# Mutating a nanobody against ribosomal protein eS24

The starting design is a nanobody that sits against small ribosomal subunit protein eS24 of *Methanococcus aeolicus*. All structures and binding effects here are computed predictions, not experimental findings.

Target: MEIKITSDRANPLLHRREVKFIANYDGTTPSVNEIKMKITAMLNADKSLTIVDSICQEYGNTESLGYVKIYDDEKSMNLFEKKSVLEKNKIEEAETTEEDGE

Starting nanobody: QLQLQESGPGLVKPSETLSLTCTVSGGGDSHDEYVDGWIRQPPGKGLEWIGHISSDGNTEYEPSLENRVTISVDTSKNQFSLKLSSVTAADTAVYYCARGEPDEEGEHRGQGTLVTVSS

Co-folded model of the target and the binder:
Amino acid sequence: MEIKITSDRANPLLHRREVKFIANYDGTTPSVNEIKMKITAMLNADKSLTIVDSICQEYGNTESLGYVKIYDDEKSMNLFEKKSVLEKNKIEEAETTEEDGE
Amino acid sequence: QLQLQESGPGLVKPSETLSLTCTVSGGGDSHDEYVDGWIRQPPGKGLEWIGHISSDGNTEYEPSLENRVTISVDTSKNQFSLKLSSVTAADTAVYYCARGEPDEEGEHRGQGTLVTVSS
Repeated sequence: MEIKITSDRANPLLHRREVKFIANYDGTTPSVNEIKMKITAMLNADKSLTIVDSICQEYGNTESLGYVKIYDDEKSMNLFEKKSVLEKNKIEEAETTEEDGE
Repeated sequence: QLQLQESGPGLVKPSETLSLTCTVSGGGDSHDEYVDGWIRQPPGKGLEWIGHISSDGNTEYEPSLENRVTISVDTSKNQFSLKLSSVTAADTAVYYCARGEPDEEGEHRGQGTLVTVSS
């Protein structure tokens, strides 16, 4: 899986970094956890402070458009993210881990 | 459409209080949740968050500035302000007012105003 950053901006008032990217891959769509691991490694960011807001792909394609928010700390992340988005990110990670777990 | 404009003195003497006002205009439909705040960029450095006041009235300040900074709102004039007391040369920077909306990408930021602390 190859990731290309298309936008990377700071939002100091919300204590976050807003990053858009393109993911190119062969075969199955990458999991949220795989994407978080790759993007956080590229950006030297904390995975626990990274929220995947959206991953958008066309049916049957090998490319996804992504948007992630990287917070400065857990307090800011919990303050500014909607509870539903936080919960969705936790569920998507758990589902991926269960699928990858042996 | 949403526009923010800083106003205030460009020169402040050491030990005095830096005072700026931001006027918000143009936004007809605004979110229920937002923060209004101040950031600055010292010469040759990155952006530094100063503090903000949320739409529900709660304030948060940068811990290193907390004892010198006050952010307040005048809703009747669509304005919010910054007061930074006991300034030194280290407080020389371009000051920006901004509005952040958690559900939107990016922030609405003013053009910035240079404030120089000098004798």

Numbering is sequential along each chain, rather than by an antibody scheme. The binder's Val35, Ile39, Trp49, Ala98 and Pro102 gather around the target's hydrophobic Pro12–Leu13–Leu14 loop and nearby His15 and Phe80. Binder His52 hydrogen-bonds to the backbone of target Leu13.

In CDR3, the backbones of Pro102 and Glu104 hydrogen-bond to target Arg16, and that of Gly106 to target Asn11 and Glu18. Binder Asp103 and Glu105 form salt bridges with target Lys82 and Lys20, respectively.

Each trial mutates the baseline, the best nanobody so far, and is compared with it.

## Trial 1: G100A+P102T+E107L

What do these three CDR3 mutations do?

Predicted binding is about the same, so the baseline stays. Ala100 rests against target Leu13 and Leu14, which glycine only grazes, and Leu107 settles against target Asn11. Thr102 keeps the backbone bond to target Arg16 but loses proline's contacts with Leu14 and Phe80. Gains and losses may cancel.

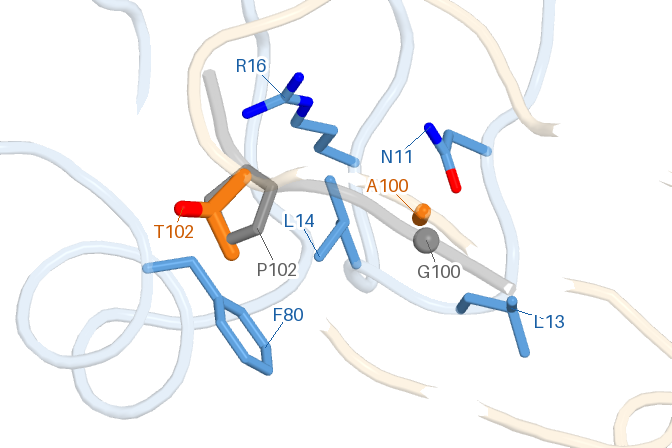
P102T and G100A, with old side chains gray and new ones orange, near target Leu13, Leu14, Arg16 and Phe80 in blue. Throughout, dashed lines are the polar contacts of just the one model drawn; the discussion ignores those that don't recur across predictions.

## Trial 2: G37V+D103Q+E105F

What if Gly37 grows and two CDR3 acids become neutral?

This design is expected to be a weaker binder. Neither Gln103 nor Phe105 can form the old salt bridges to target Lys82 and Lys20, and Val37 adds bulk near target Leu13. The variant cannot be placed reliably, so the cause stays open.

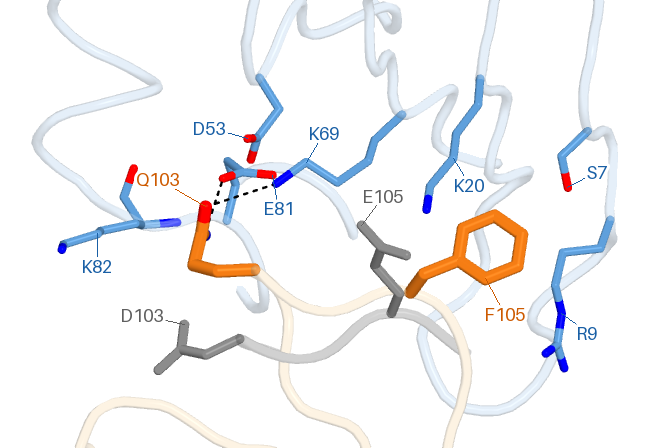
E105F and D103Q, with target residues including Lys20 and Lys82.

## Trial 3: E33N+E101D+D103N

How do three modest polar substitutions fare?

Weaker binding is predicted. In the baseline, Glu33 has no lasting partner and Glu101 only brushes target Leu14 and Arg16, while Asp103 pairs with target Lys82. The new arrangement is uncertain, and no single mutation can be blamed.

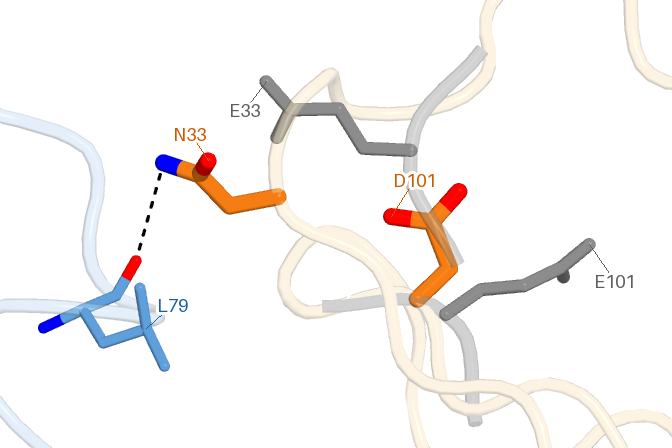
E101D and E33N, with target Leu79.

## Trial 4: G37V+E105H

What happens when Val37 comes with histidine at 105?

The expected result is a weaker binder. Mostly neutral histidine cannot reproduce Glu105's salt bridge to target Lys20, and valine may crowd the space near target Leu13. Without a dependable structure, both explanations are tentative.

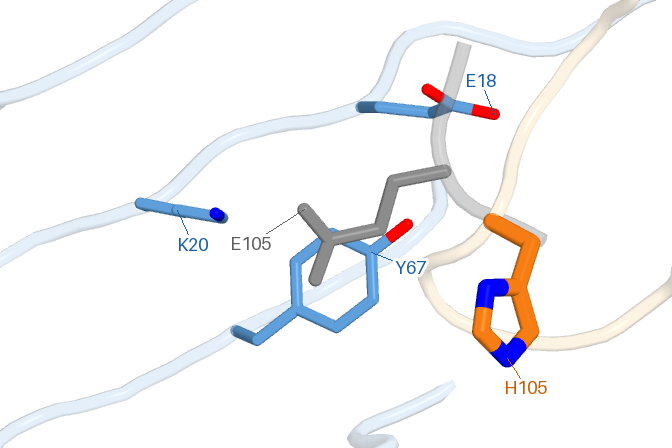
E105H, with target Glu18, Lys20 and Tyr67.

## Trial 5: E104Q+E107T

Does neutralizing two other CDR3 glutamates matter?

It is expected to weaken binding. Glu104 holds target Arg16 through its backbone, which glutamine could also do, and Glu107 only skims target Asn11, Pro12 and Leu13. These contacts do not explain the loss, and the new ones are unresolved.

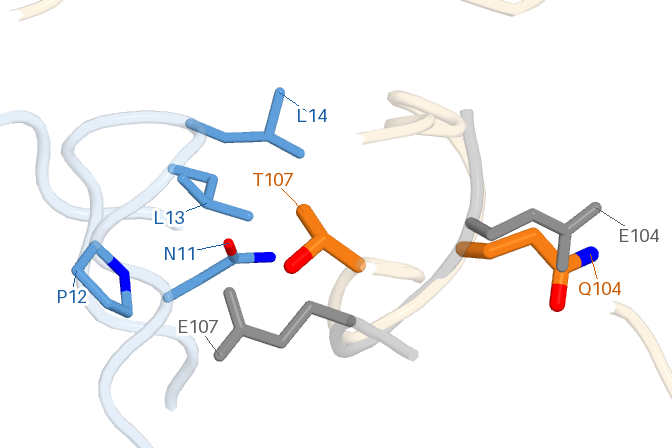
E107T and E104Q, with target Asn11, Pro12, Leu13 and Leu14.

## Trial 6: P102V+D103W+E104Y

How does CDR3 respond to a valine followed by two aromatics?

The variant is predicted to bind more weakly, with no clear placement. It gives up the proline ring lying against target Leu14 and Phe80 and the charge facing target Lys82. Two bulky neighbors might also disturb the backbone bonds to target Arg16.

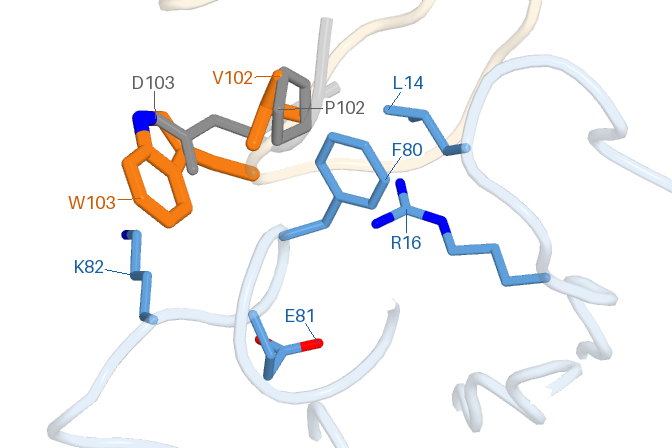
P102V and D103W, with target Leu14, Arg16, Phe80 and Lys82.

## Trial 7: R99I+E105M

What if two charged CDR3 residues turn hydrophobic?

A far weaker binder is expected. Methionine cannot keep Glu105's salt bridge to target Lys20. Arg99 hardly meets target Leu13 but might support the binder's own loop shape. The modelled complex is too uncertain to distinguish these ideas.

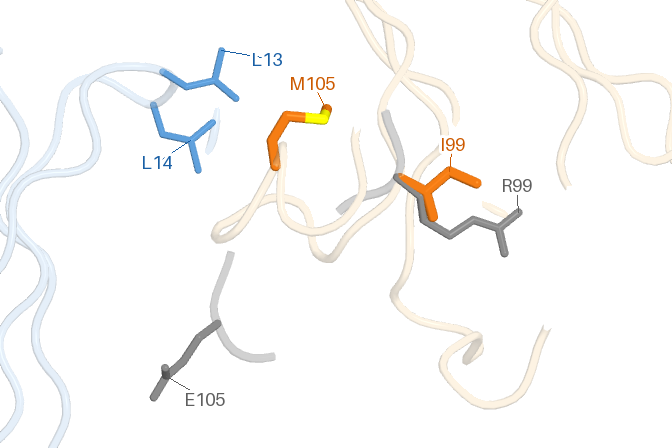
E105M and R99I, with target Leu13 and Leu14 and the old binder overlaid on the new pose.

## Trial 8: G37R+D103Q+E105G

What follows from arginine at 37, glutamine at 103 and glycine at 105?

Predicted binding is far weaker, and the geometry is unsettled. The acids that pair with target Lys82 and Lys20 are gone. Arginine may also fit poorly beside hydrophobic target Leu13, while glycine could loosen CDR3.

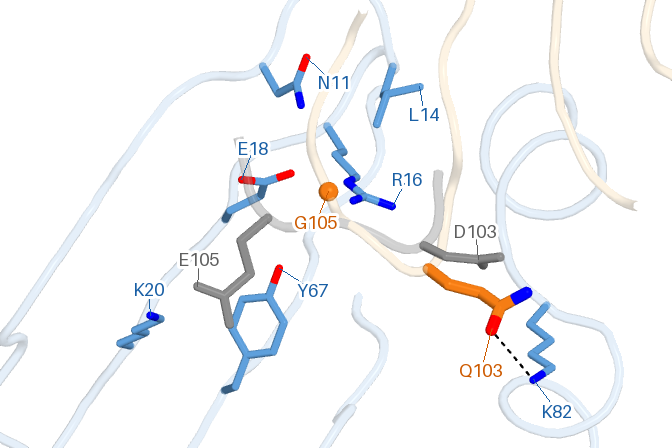
E105G and D103Q, with target residues including Lys20, Tyr67 and Lys82.

## Trial 9: E105P+E107L

What do proline and leucine do on either side of binder Gly106?

This design is expected to be a stronger binder and becomes the baseline. Pro105 trades the salt bridge with target Lys20 for close contact with it and still rests against target Tyr67. Leu107, like the glutamate it replaces, only brushes the target. Elsewhere, binder Glu60 gains a salt bridge to target Lys75, and binder Pro102 loses its packing against target Leu14. Proline restricts the backbone and may steady CDR3, though its effect is not isolated.

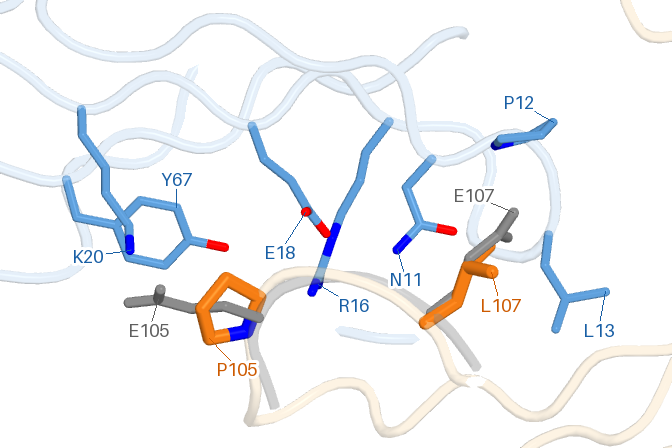
E105P and E107L, with target residues including Asn11, Pro12, Lys20 and Tyr67.

## Trial 10: D36Y+P102T

How does Thr102 fare alongside a tyrosine at 36?

The pair is expected to make a far weaker binder, whose position is unclear. Asp36 has no regular target contact, whereas Pro102 lies against target Phe80. Thr102 is tolerated in trial 1, so Tyr36 or the different surrounding sequence probably contributes.

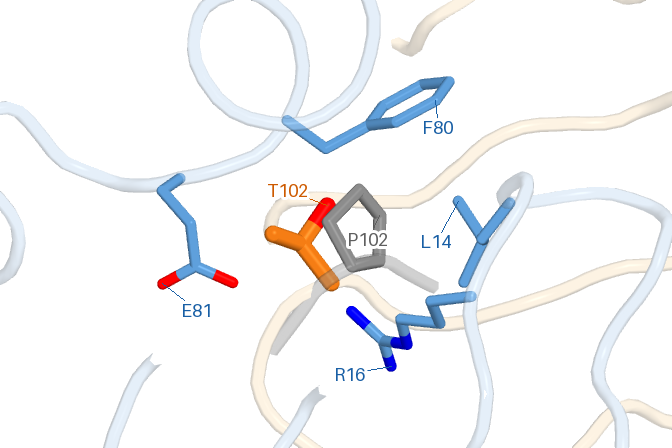
P102T, with target Leu14, Arg16, Phe80 and Glu81.

## Trial 11: V35I+A98Y

What comes of enlarging two side chains near target Leu13?

Binding is predicted to be far weaker. Val35 already fits against target Leu13 and Phe80, and Ala98 lightly touches that leucine in this baseline. Overcrowding is plausible, but no trustworthy structure shows it.

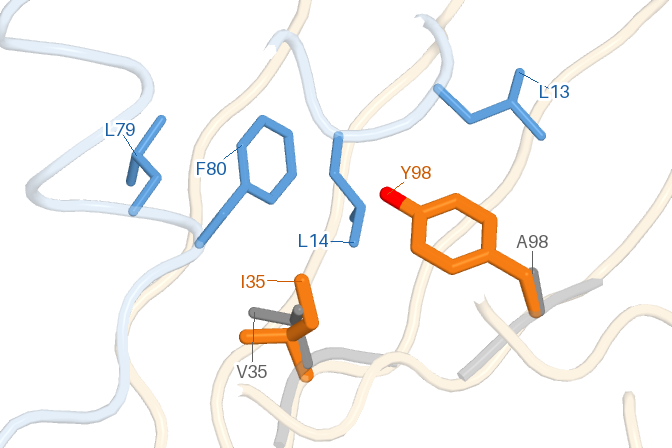
V35I and A98Y, with target Leu13, Leu14 and Phe80 and the old binder overlaid on the new pose.

## Trial 12: P102L

What does leucine alone do at 102?

It gives what is expected to be a weaker binder, with uncertain contacts. Proline meets target Phe80 while its backbone bonds to target Arg16. Leucine is also hydrophobic, which suggests that shape or backbone restraint matters too.

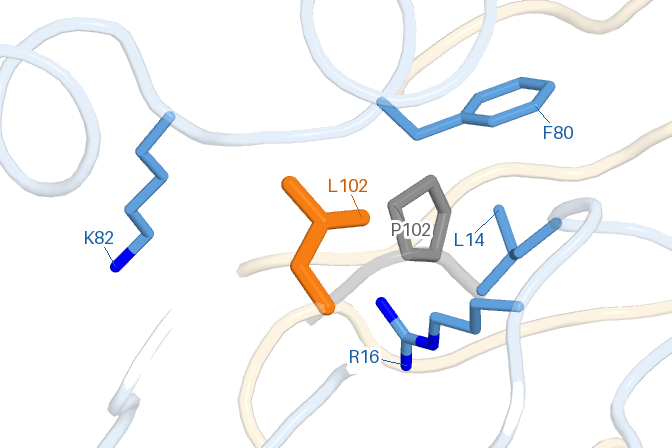
P102L, with target Leu14, Arg16, Phe80 and Lys82.

## Trial 13: P102Q

And glutamine at the same position?

Here the prediction is a far weaker binder. A flexible polar amide probably suits target Phe80 less well than proline's compact ring, although the variant cannot be positioned with confidence.

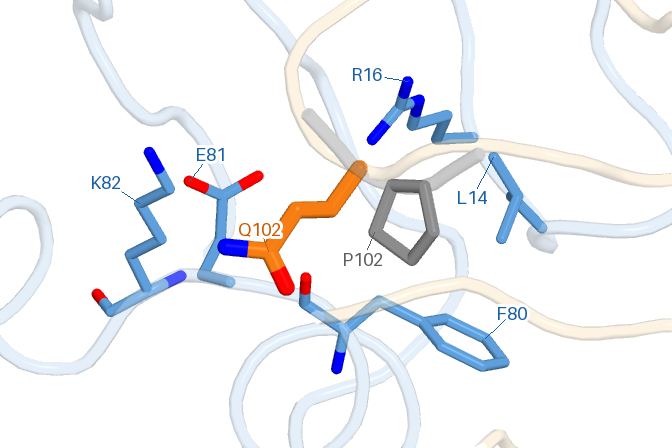
P102Q, with target residues including Leu14, Arg16 and Phe80.

## Trial 14: P102Y+G106Y

What if tyrosines occupy both 102 and 106?

Expected binding is essentially unchanged, and neither is kept. Tyr102 lies against target Leu14 and Phe80 and retains the backbone bond to Arg16. Tyr106 hydrogen-bonds to target Ser7 and Lys20 and leans on Arg9, keeping the backbone bond to Glu18 but not Asn11. Binder Val35 loses its packing against target Phe80, among other shifts that may offset the gains.

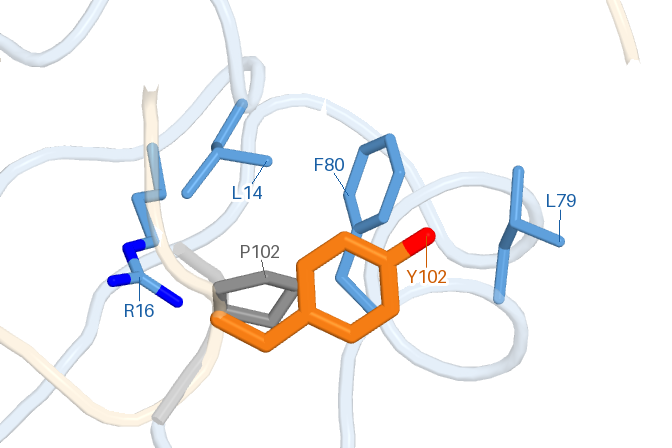
P102Y, with target Leu14, Arg16, Leu79 and Phe80.

## Trial 15: H52Q

How does glutamine compare with histidine in CDR2?

The mutant is expected to be a stronger binder and is carried forward. By this stage His52 only grazes target Leu13, His15 and Phe80. Gln52 nestles against target Leu13 and hydrogen-bonds to its backbone, perhaps because a flexible amide reaches it more easily than a ring.

Binder Glu60 exchanges its salt bridge to target Lys75 for a hydrogen bond to target His15. Binder Pro102 and Leu107 gain contact with target Leu14 and Pro12, respectively.

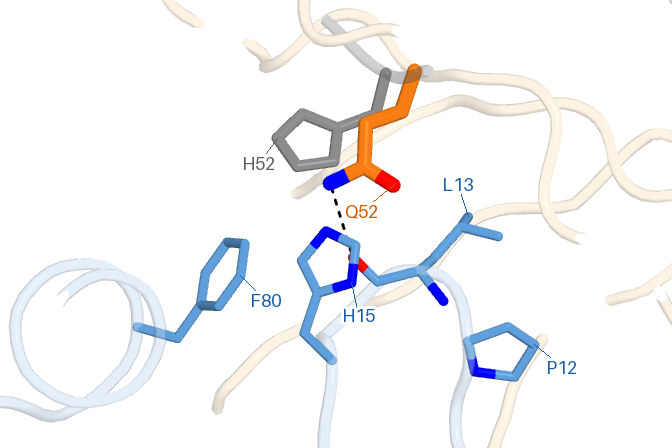
H52Q, with target Pro12, Leu13, His15 and Phe80.

## Trial 16: G28I

What does replacing a CDR1 glycine with isoleucine do?

A slightly weaker binder is predicted. Neither residue holds a contact with the target, so the interface offers no explanation.

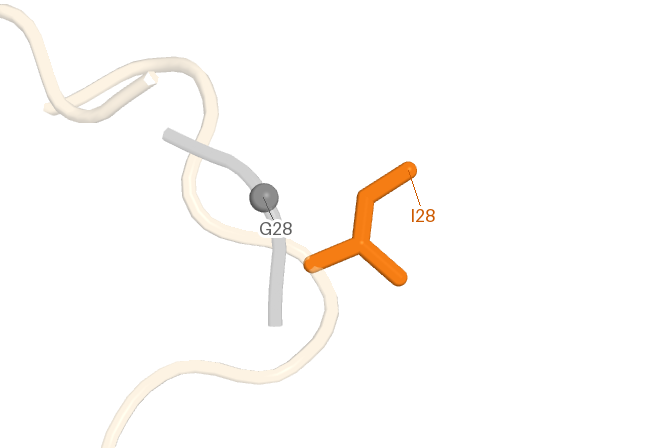
G28I, with no target residue near enough to draw.

## Trial 17: G28I+D29G+P102T

What if Ile28 is joined by Gly29 and Thr102?

This combination is expected to bind far more weakly, in an undetermined orientation. Baseline Gly28 and Asp29 have no stable target partners, while Pro102 contacts target Leu14, Arg16 and Phe80. Losing proline may matter, but given trial 1, its cost seems to depend on the accompanying mutations.

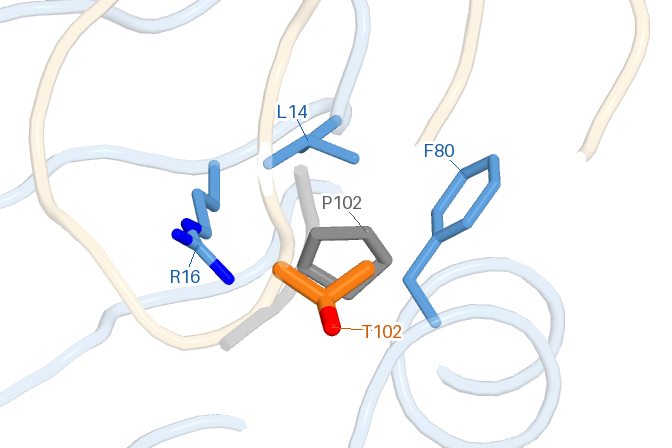
P102T, with target Leu14, Arg16 and Phe80.

## Trial 18: D36Y+E104L

How do tyrosine and leucine serve in place of two acids?

They are predicted to make a far weaker binder. Their own contacts change little: position 36 skims target Leu13 before and after, and Leu104 keeps the backbone bond to target Arg16. However, binder Val35 shifts from target Leu13 to Leu14, Glu60 loses its bond to target His15, and Pro105 loses its packing against target Tyr67. The harm may therefore be indirect.

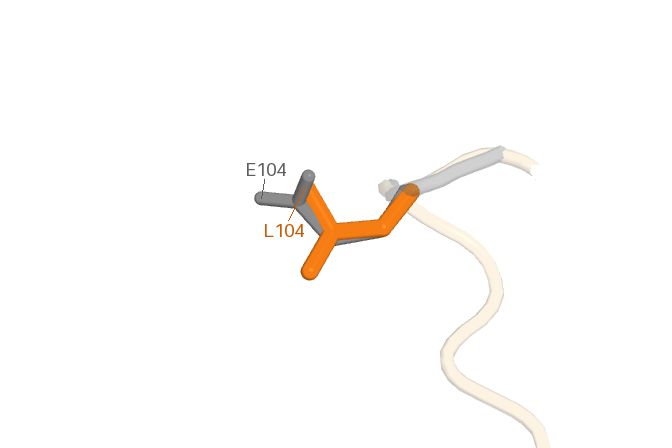
E104L, with no target residue within drawing distance.

## Trial 19: H31D+G100A+D103N

What happens when Ala100 comes with Asp31 and Asn103?

The design is expected to be a slightly stronger binder and becomes the baseline. Alanine's methyl group fits against target Leu13 and Leu14, as in trial 1. Asn103 gives up the salt bridge and only brushes target Lys82, binder Leu107 loses packing against target Leu13, and position 31 still has no steady partner. The added packing at 100 plausibly outweighs the losses, but no trial tests it alone.

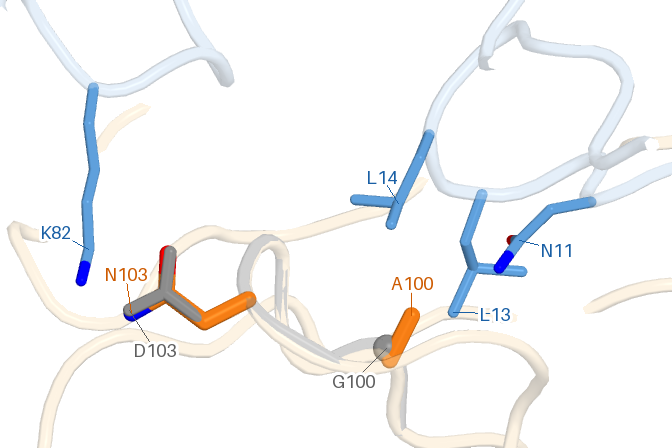
G100A and D103N, with target Asn11, Leu13, Leu14 and Lys82.

## The resulting design: H31D+H52Q+G100A+D103N+E105P+E107L

The best design carries the mutations of trials 9, 15 and 19. It is expected to be a far stronger binder than the start, with moderate confidence in its modelled interface.

Final nanobody: QLQLQESGPGLVKPSETLSLTCTVSGGGDSDDEYVDGWIRQPPGKGLEWIGQISSDGNTEYEPSLENRVTISVDTSKNQFSLKLSSVTAADTAVYYCARAEPNEPGLHRGQGTLVTVSS

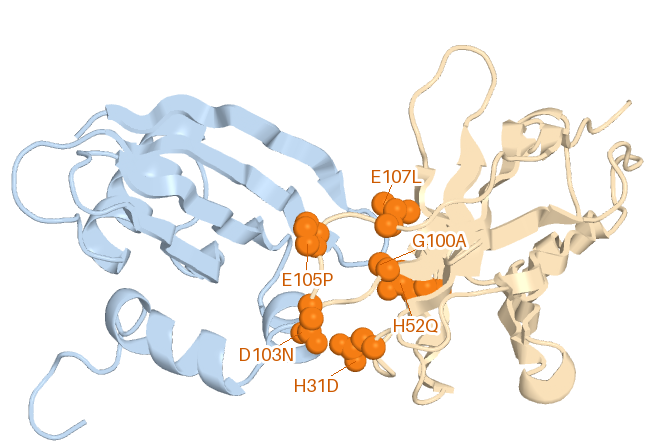
The final complex, with the target pale blue, the binder pale orange and side chains that differ from the start as orange spheres.

## What this target wants from a binder

The predictions favor a snug hydrophobic surface around target Pro12, Leu13 and Leu14, formed by binder Val35, Ile39, Trp49 and small alanines at 98 and 100. Polar partners complete it: Gln52, the only improvement isolated as a single mutation, bonds to the backbone of target Leu13, and Glu60 to target His15.

They also favor a CDR3 whose backbone at 102, 104 and 106 reaches target Arg16, Asn11 and Glu18. Proline suits 102, against target Phe80, and 105, against target Tyr67. Tyrosines at 102 and 106 are tolerated together, and the starting salt bridges at 103 and 105 appear dispensable.

The predictions argue against leucine or glutamine at 102 and, mildly, isoleucine at 28. Larger residues at 35, 36, 37 or 98 and replacements of Arg99 or Glu104 also accompany weaker predicted binding, though these are tested only in combinations.